# Mutations in a minibinder against a Burkholderiales thioesterase family protein

The target is a thioesterase family protein from Burkholderiales, and the sequence used may represent one domain of it. The binder is a 64-residue miniprotein.

Target sequence: MTLLPATHYRITEMTHHVRPSDLDMFGHVNHAKPIDYFELGRFDWLTQNRFPLDERWTPVVARIEVNYRRELFLTQIRVQTVLAELKQYTAEFQQSVFVPDSDTPAVTGSVRVSFISKATGRPMRLRDVEALACFQAPRETAIA

Starting binder sequence: SNTADAIELAERYYPDLLVGEHRVVIDIERLSPYAWDYRLTFYDEDGNVVAIVNVLVRRRRRRR

The site on the target combines a stretch of β-strand, V61 to Y68, with a helical surface that includes A32, I35 and D36 and is preceded by the loop residues N30 and H31. In the starting complex, strand 1 of the binder runs antiparallel to the target strand, with binder H22, V24, I26 and I28 forming backbone hydrogen bonds to target Y68, V66, I64 and A62, respectively. Helix 1 of the binder lies against target A32 and I35.

All structures and effects described here are computed, and none has been confirmed by experiment. Each variant is compared with the parent, meaning the best design up to that point, and mutations always refer to the binder.

## The start of strand 1 and the adjacent helix

With E21H in place, the binder is predicted to match the parent, which is retained. Binder E21 lies in the loop leading into strand 1 and rests against target R69, whereas the histidine finds no lasting partner. Binder H22 also loses its side-chain contact with target Y68, while binder V24 gains one with target V66 and binder S1 adds a backbone hydrogen bond to target D36. Despite the complementary charges, the contact between glutamate and arginine appears dispensable.

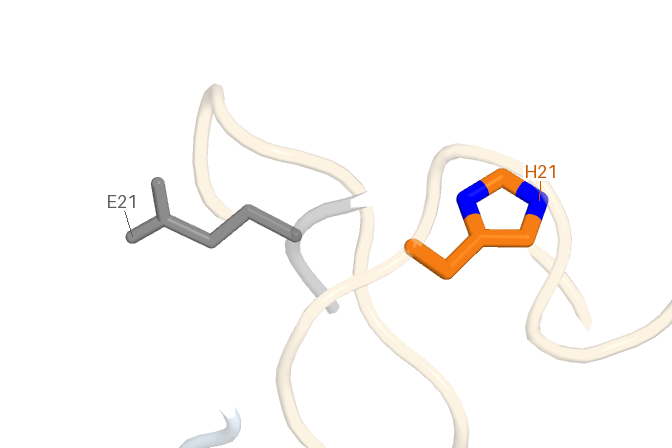
E21H, with the old binder overlaid on the new pose, the old side chain in gray and the new one in orange; target residues, blue in the close-ups, are too distant to be drawn here. Each close-up shows one of several predicted models, with close polar atoms joined by dashes; only those that persist from model to model count as bonds in the text.

R23F weakens predicted binding and is not carried forward. Binder R23, on strand 1, lies across target E65 and N67. Phenylalanine keeps both contacts and also reaches target V66, so the decline does not come from having fewer neighbours. A plausible reason is that an acid and an amide are better matched by the polar guanidinium group of arginine than by an aromatic ring.

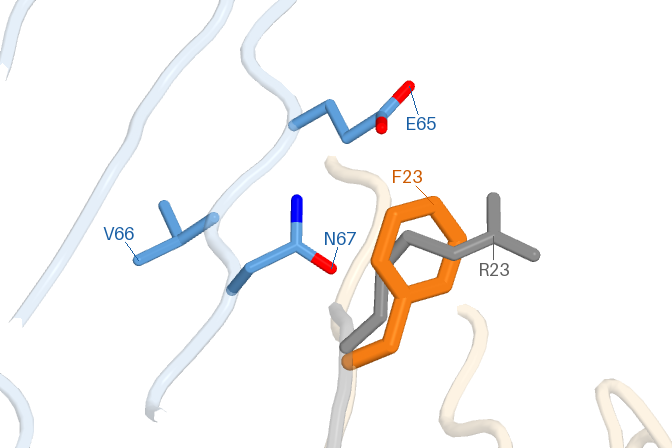
R23F beside target E65, V66 and N67.

The I7L variant is expected to bind the target better, and it becomes the parent. Both side chains project from helix 1 onto target A32 and I35. With leucine, binder A4 also reaches target I35 and binder S1 gains the backbone hydrogen bond to target D36, although binder E11 loses its hydrogen bond to target H31. Leucine branches farther from the backbone than isoleucine and is generally more comfortable in a helix, which may help seat helix 1 on this nonpolar patch.

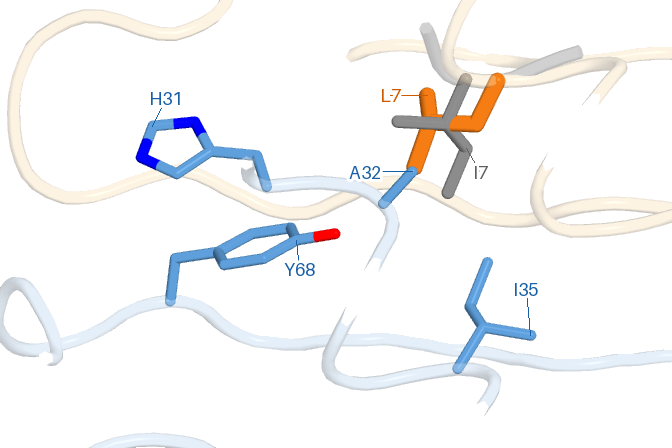
I7L with target H31, A32, I35 and Y68.

## The binder's tail, strand 1 and the preceding loop

On this prediction, R63H would make essentially no difference to binding, and the parent stands. The mutated residue belongs to the binder's arginine-rich C-terminal tail and is distinct from target R63. Neither arginine nor histidine makes a persistent contact with the target from this position, consistent with the neutral result.

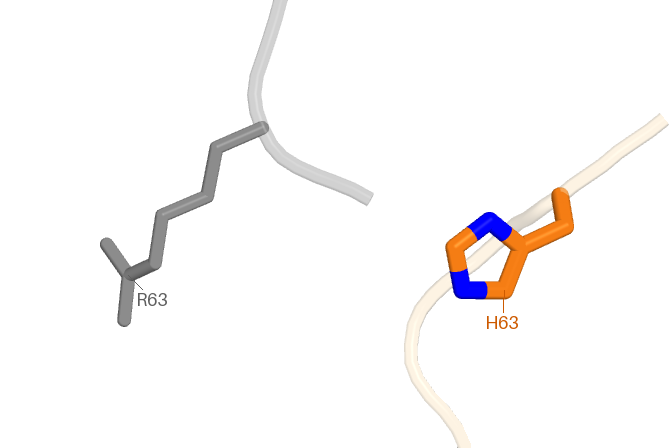
R63H, with the old binder overlaid on the new pose and no target residue near enough to be drawn.

The binder with I26W is predicted to underperform the parent by a wide margin and is discarded. Position 26 sits in the paired part of strand 1. Tryptophan preserves the backbone hydrogen bond to target I64, and its ring touches target I35, I64 and V66. Helix 1 pays a price, however: binder A4 and L7 both lose target I35, and binder S1 loses its backbone hydrogen bond to target D36. The bulky indole probably takes space that the helix needs, and new contacts elsewhere, such as binder L7 and H22 with target H31, do not compensate.

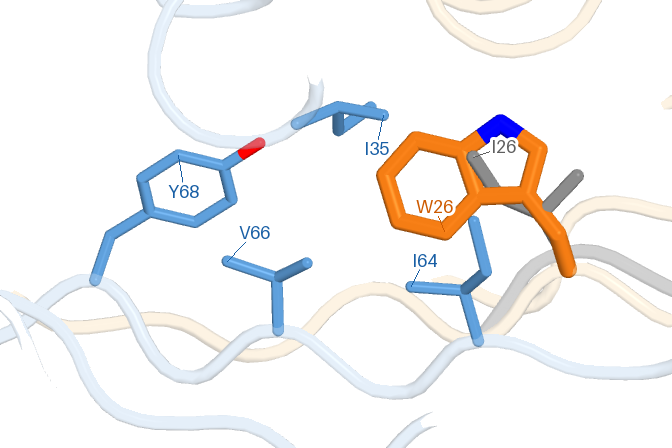
I26W among target I35, I64, V66 and Y68.

The R23K variant is a far worse binder than the parent in the prediction, and it is also rejected. Lysine forms a salt bridge with target E65 but gives up the contact that arginine makes with target N67. Farther away, binder S1 loses both hydrogen bonds to target D36 and binder A4 leaves target A32, while binder R30 and P33 meet target G121, suggesting a small shift of the whole binder. Taken with R23F, this implies that neither a flat side chain nor a positive charge is sufficient at position 23, where arginine offers both.

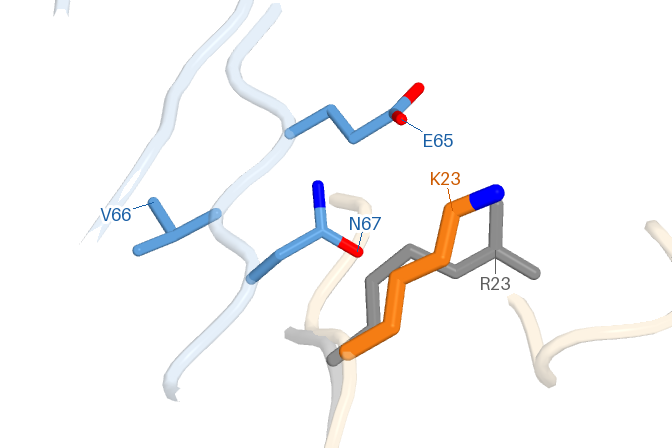
R23K beside target E65, V66 and N67.

With E21I in place, the binder is predicted to outbind the parent, and the mutation is carried forward alongside I7L. Isoleucine gives up the contact with target R69 without establishing another, and binder H22 loses its side-chain contact with target Y68. The same losses accompany the neutral E21H, so the contacts do not explain the gain. A nonpolar side chain may simply suit this loop better.

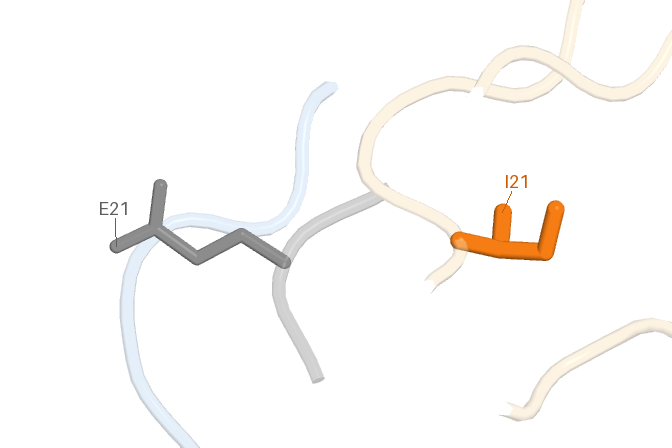
E21I, with the old binder overlaid on the new pose and no target residue within drawing range.

## Helix 1 and the middle of the strand pair

L7F leaves predicted binding about unchanged, so leucine stays. Phenylalanine covers target A32 and I35, as leucine does, and extends to target H31. In exchange, binder A4 loses target A32, and the side chains of binder I26 and D27 fit less closely against target I64 and R63, respectively. The patch seems to accept a larger hydrophobic group, with the added contact offset by looser packing elsewhere.

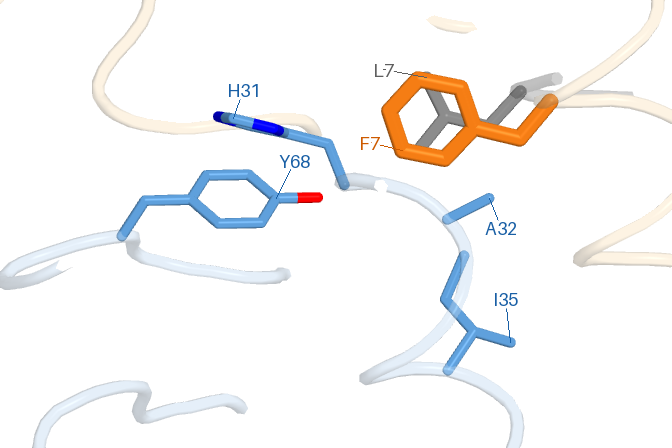
L7F with target H31, A32, I35 and Y68.

The V25Y variant is expected to bind about as well as the parent and is not adopted. Binder V25 lies over target R63 and E65, on the polar face of the strand pair. Tyrosine keeps both contacts and adds a hydrogen bond to target R63, but binder D27 loses its close packing with that same arginine. An extra hydrogen bond on this face may be worth little because water can satisfy the same groups.

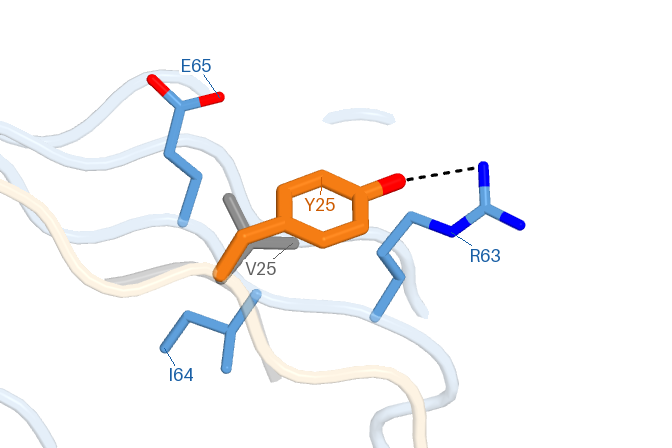
V25Y beside target R63, I64 and E65.

On this prediction, L7I + I26L + R30A would make binding much weaker, and none of the three is kept. Binder I7 still contacts target A32 and I35 and adds H31. Binder L26 retains the backbone hydrogen bond and side-chain contact with target I64 and adds I35, while R30A removes a marginal contact with target G121. These modest changes do not account for so large a decline. Reversing the favourable I7L may contribute, as may losing a β-branched residue from the strand, but the effects cannot be separated.

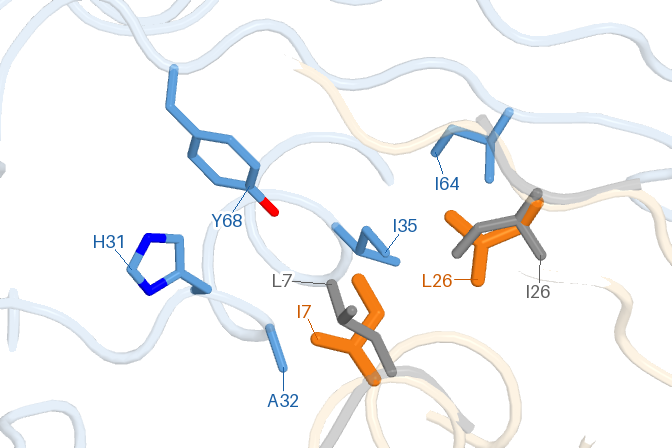
L7I and I26L with target H31, A32, I35, I64 and Y68.

The binder with T3D is predicted to match the parent, which remains in place. Near the start of helix 1, binder T3 touches target I35, whereas aspartate touches target I64. Binder I28 gains a contact with target I64 as the side chain of binder I26 loses one. Contacts thus appear to be redistributed with little net effect, and threonine is not specifically required here.

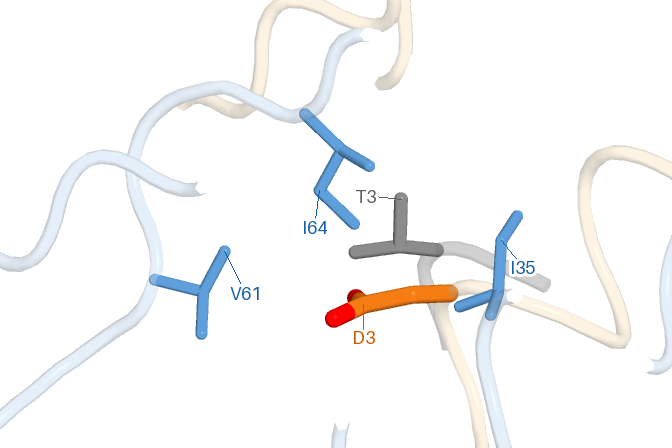
T3D near target I35, V61 and I64.

The L9R + E11L + I21M variant is predicted to be a better binder than the parent and takes its place. Position 9, in helix 1, has no stable target contact as either leucine or arginine. At position 11, a hydrogen bond from glutamate to target N30 gives way to a glancing contact between leucine and target H31. The clearest change is in the loop, where binder M21 settles against target H31 and Y68, neither of which isoleucine engages. A long, flexible, nonpolar side chain is well suited to these rings, although this variant alone cannot assign the gain to any one mutation.

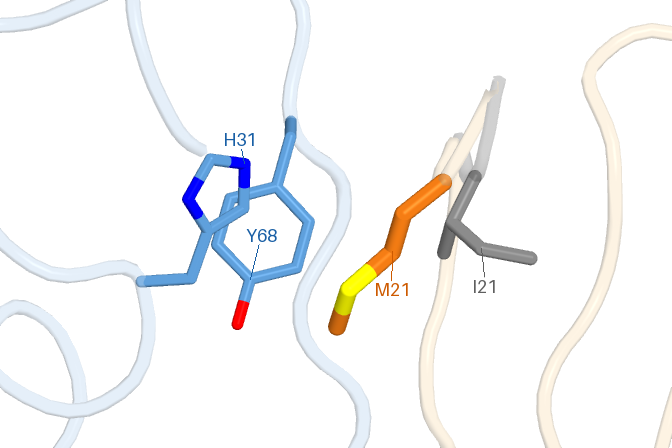
I21M with target H31 and Y68.

## The strand pair and the surface around target H31

With D27G in place, the binder is predicted to perform about as well as the parent, and aspartate is retained. Binder D27 lies against target R63 and forms a salt bridge with it, while glycine only grazes target A62 and R63. The salt bridge therefore seems to contribute little, perhaps because its attraction is largely cancelled by the cost of drawing two charges away from water.

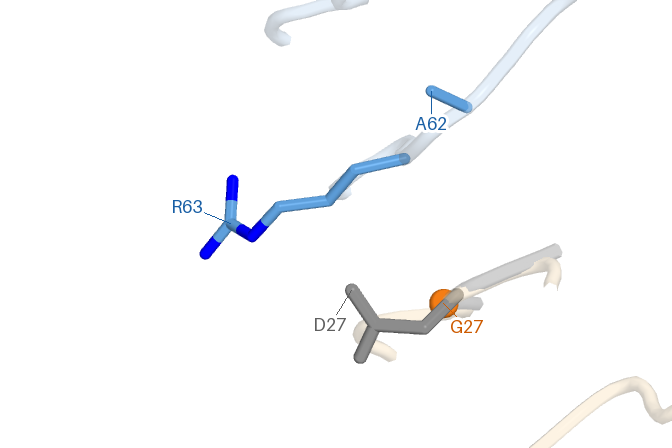
D27G near target A62 and R63.

M21Y + I26D + D27I greatly weakens predicted binding and is set aside. Binder Y21 lies against target R69 instead of H31 and Y68. Binder D26 forms a salt bridge with target R63, and binder I27 takes over the backbone hydrogen bond and side-chain contact with target I64. Binder R23 now pairs with the backbone of target Y68 and leaves E65 and N67, while binder V24 loses its backbone bond to target V66. The strand has evidently slipped by one residue. Moving the hydrophobic side chain from position 26 to 27 could drive this slip, but the individual contributions are unresolved.

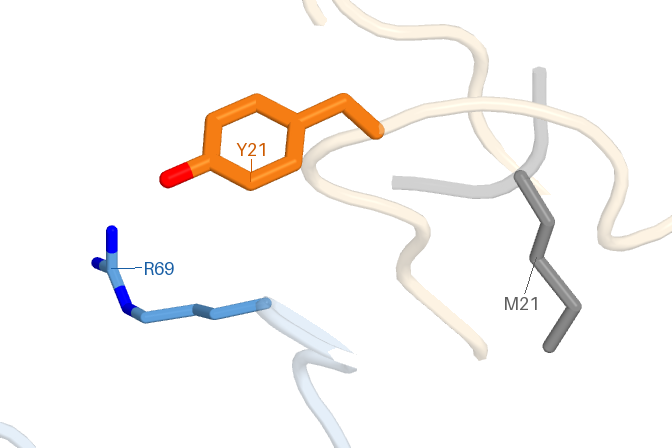
M21Y beside target R69, with the old binder overlaid on the new pose.

The V24W variant is expected to bind far worse, so valine stays. Binder V24 pairs with the backbone of target V66, and its side chain nestles against target V66 and Y68. Tryptophan keeps these interactions and adds target H31, and binder R23 gains a salt bridge with target E65. No lost contact explains the decline. By analogy with I26W, the ring may be too large to fit without strain on the nonpolar face of the strand.

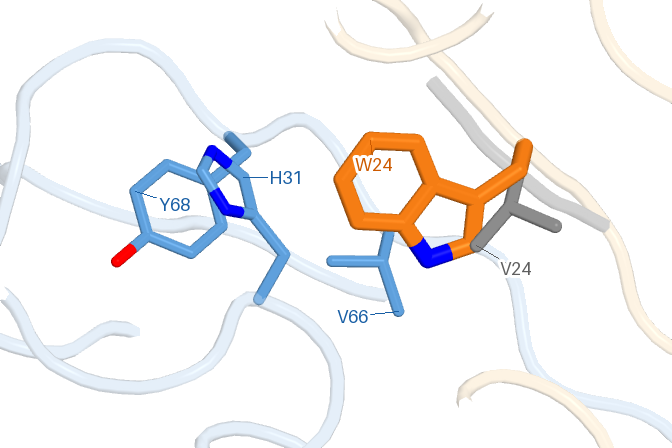
V24W among target H31, V66 and Y68.

On this prediction, E8N would leave binding much as it is, and the parent is unchanged. Binder E8, in helix 1, only brushes target N30 and A32. Asparagine forms a hydrogen bond with target N30, but binder M21 loses its contact with target H31. The gain and the loss may roughly cancel.

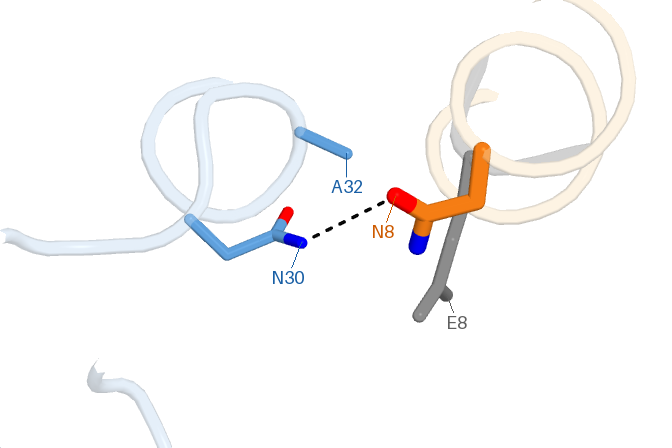
E8N near target N30 and A32.

The binder with M21Q is predicted to underperform the parent, so methionine is kept. Glutamine is similar in length but ends in a polar amide. It loses target H31 and makes only slight contact with target Y68, and binder V24 loses its contact with that tyrosine as well. This single mutation supports a role for nonpolar packing at position 21, in line with the earlier gain from E21I.

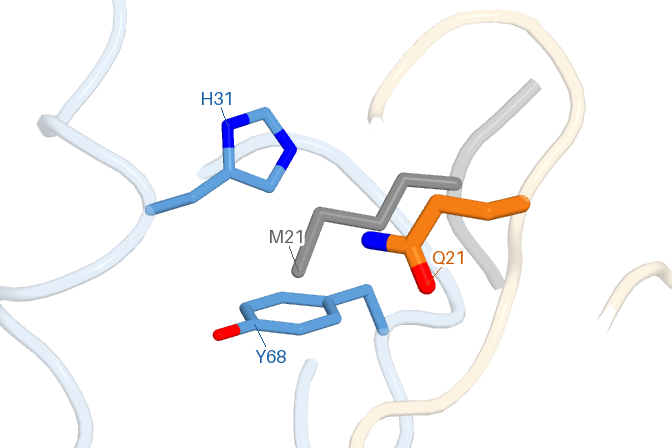
M21Q with target H31 and Y68.

## The complete interface

The best design overall carries I7L + L9R + E11L + E21M relative to the start, with position 21 having passed through isoleucine. It is predicted to bind far better than the starting design, and its interface is modelled with confidence.

Final binder sequence: SNTADALERALRYYPDLLVGMHRVVIDIERLSPYAWDYRLTFYDEDGNVVAIVNVLVRRRRRRR

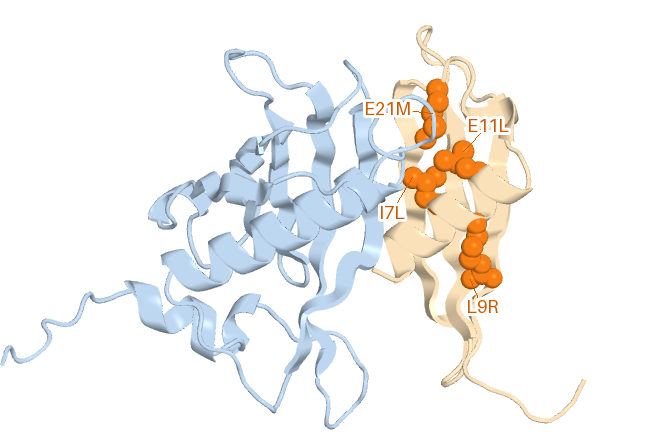
The whole final complex, with the target in pale blue, the binder in pale orange and side chains that differ from the start as orange spheres.

The predictions favour a binder strand held in register with target A62, I64, V66 and Y68 through positions 28, 26, 24 and 22. Compact, β-branched side chains suit positions 24 and 26, and arginine is preferred at position 23, across target E65 and N67. In helix 1, leucine or phenylalanine at position 7 covers target A32 and I35 together with binder A4, while binder S1 hydrogen-bonds to target D36. Position 21 favours a nonpolar residue, with methionine able to reach target H31 and Y68. Binder positions 3, 8, 25, 27 and 63 tolerate the mutations tested.

The same predictions argue against tryptophan at position 24 or 26, lysine or phenylalanine at 23, glutamine at 21, and combinations that disturb the strand's alternation of nonpolar and polar faces. Added hydrogen bonds and salt bridges bring no evident benefit in themselves, and the target appears to respond more to nonpolar side chains of the right size and shape.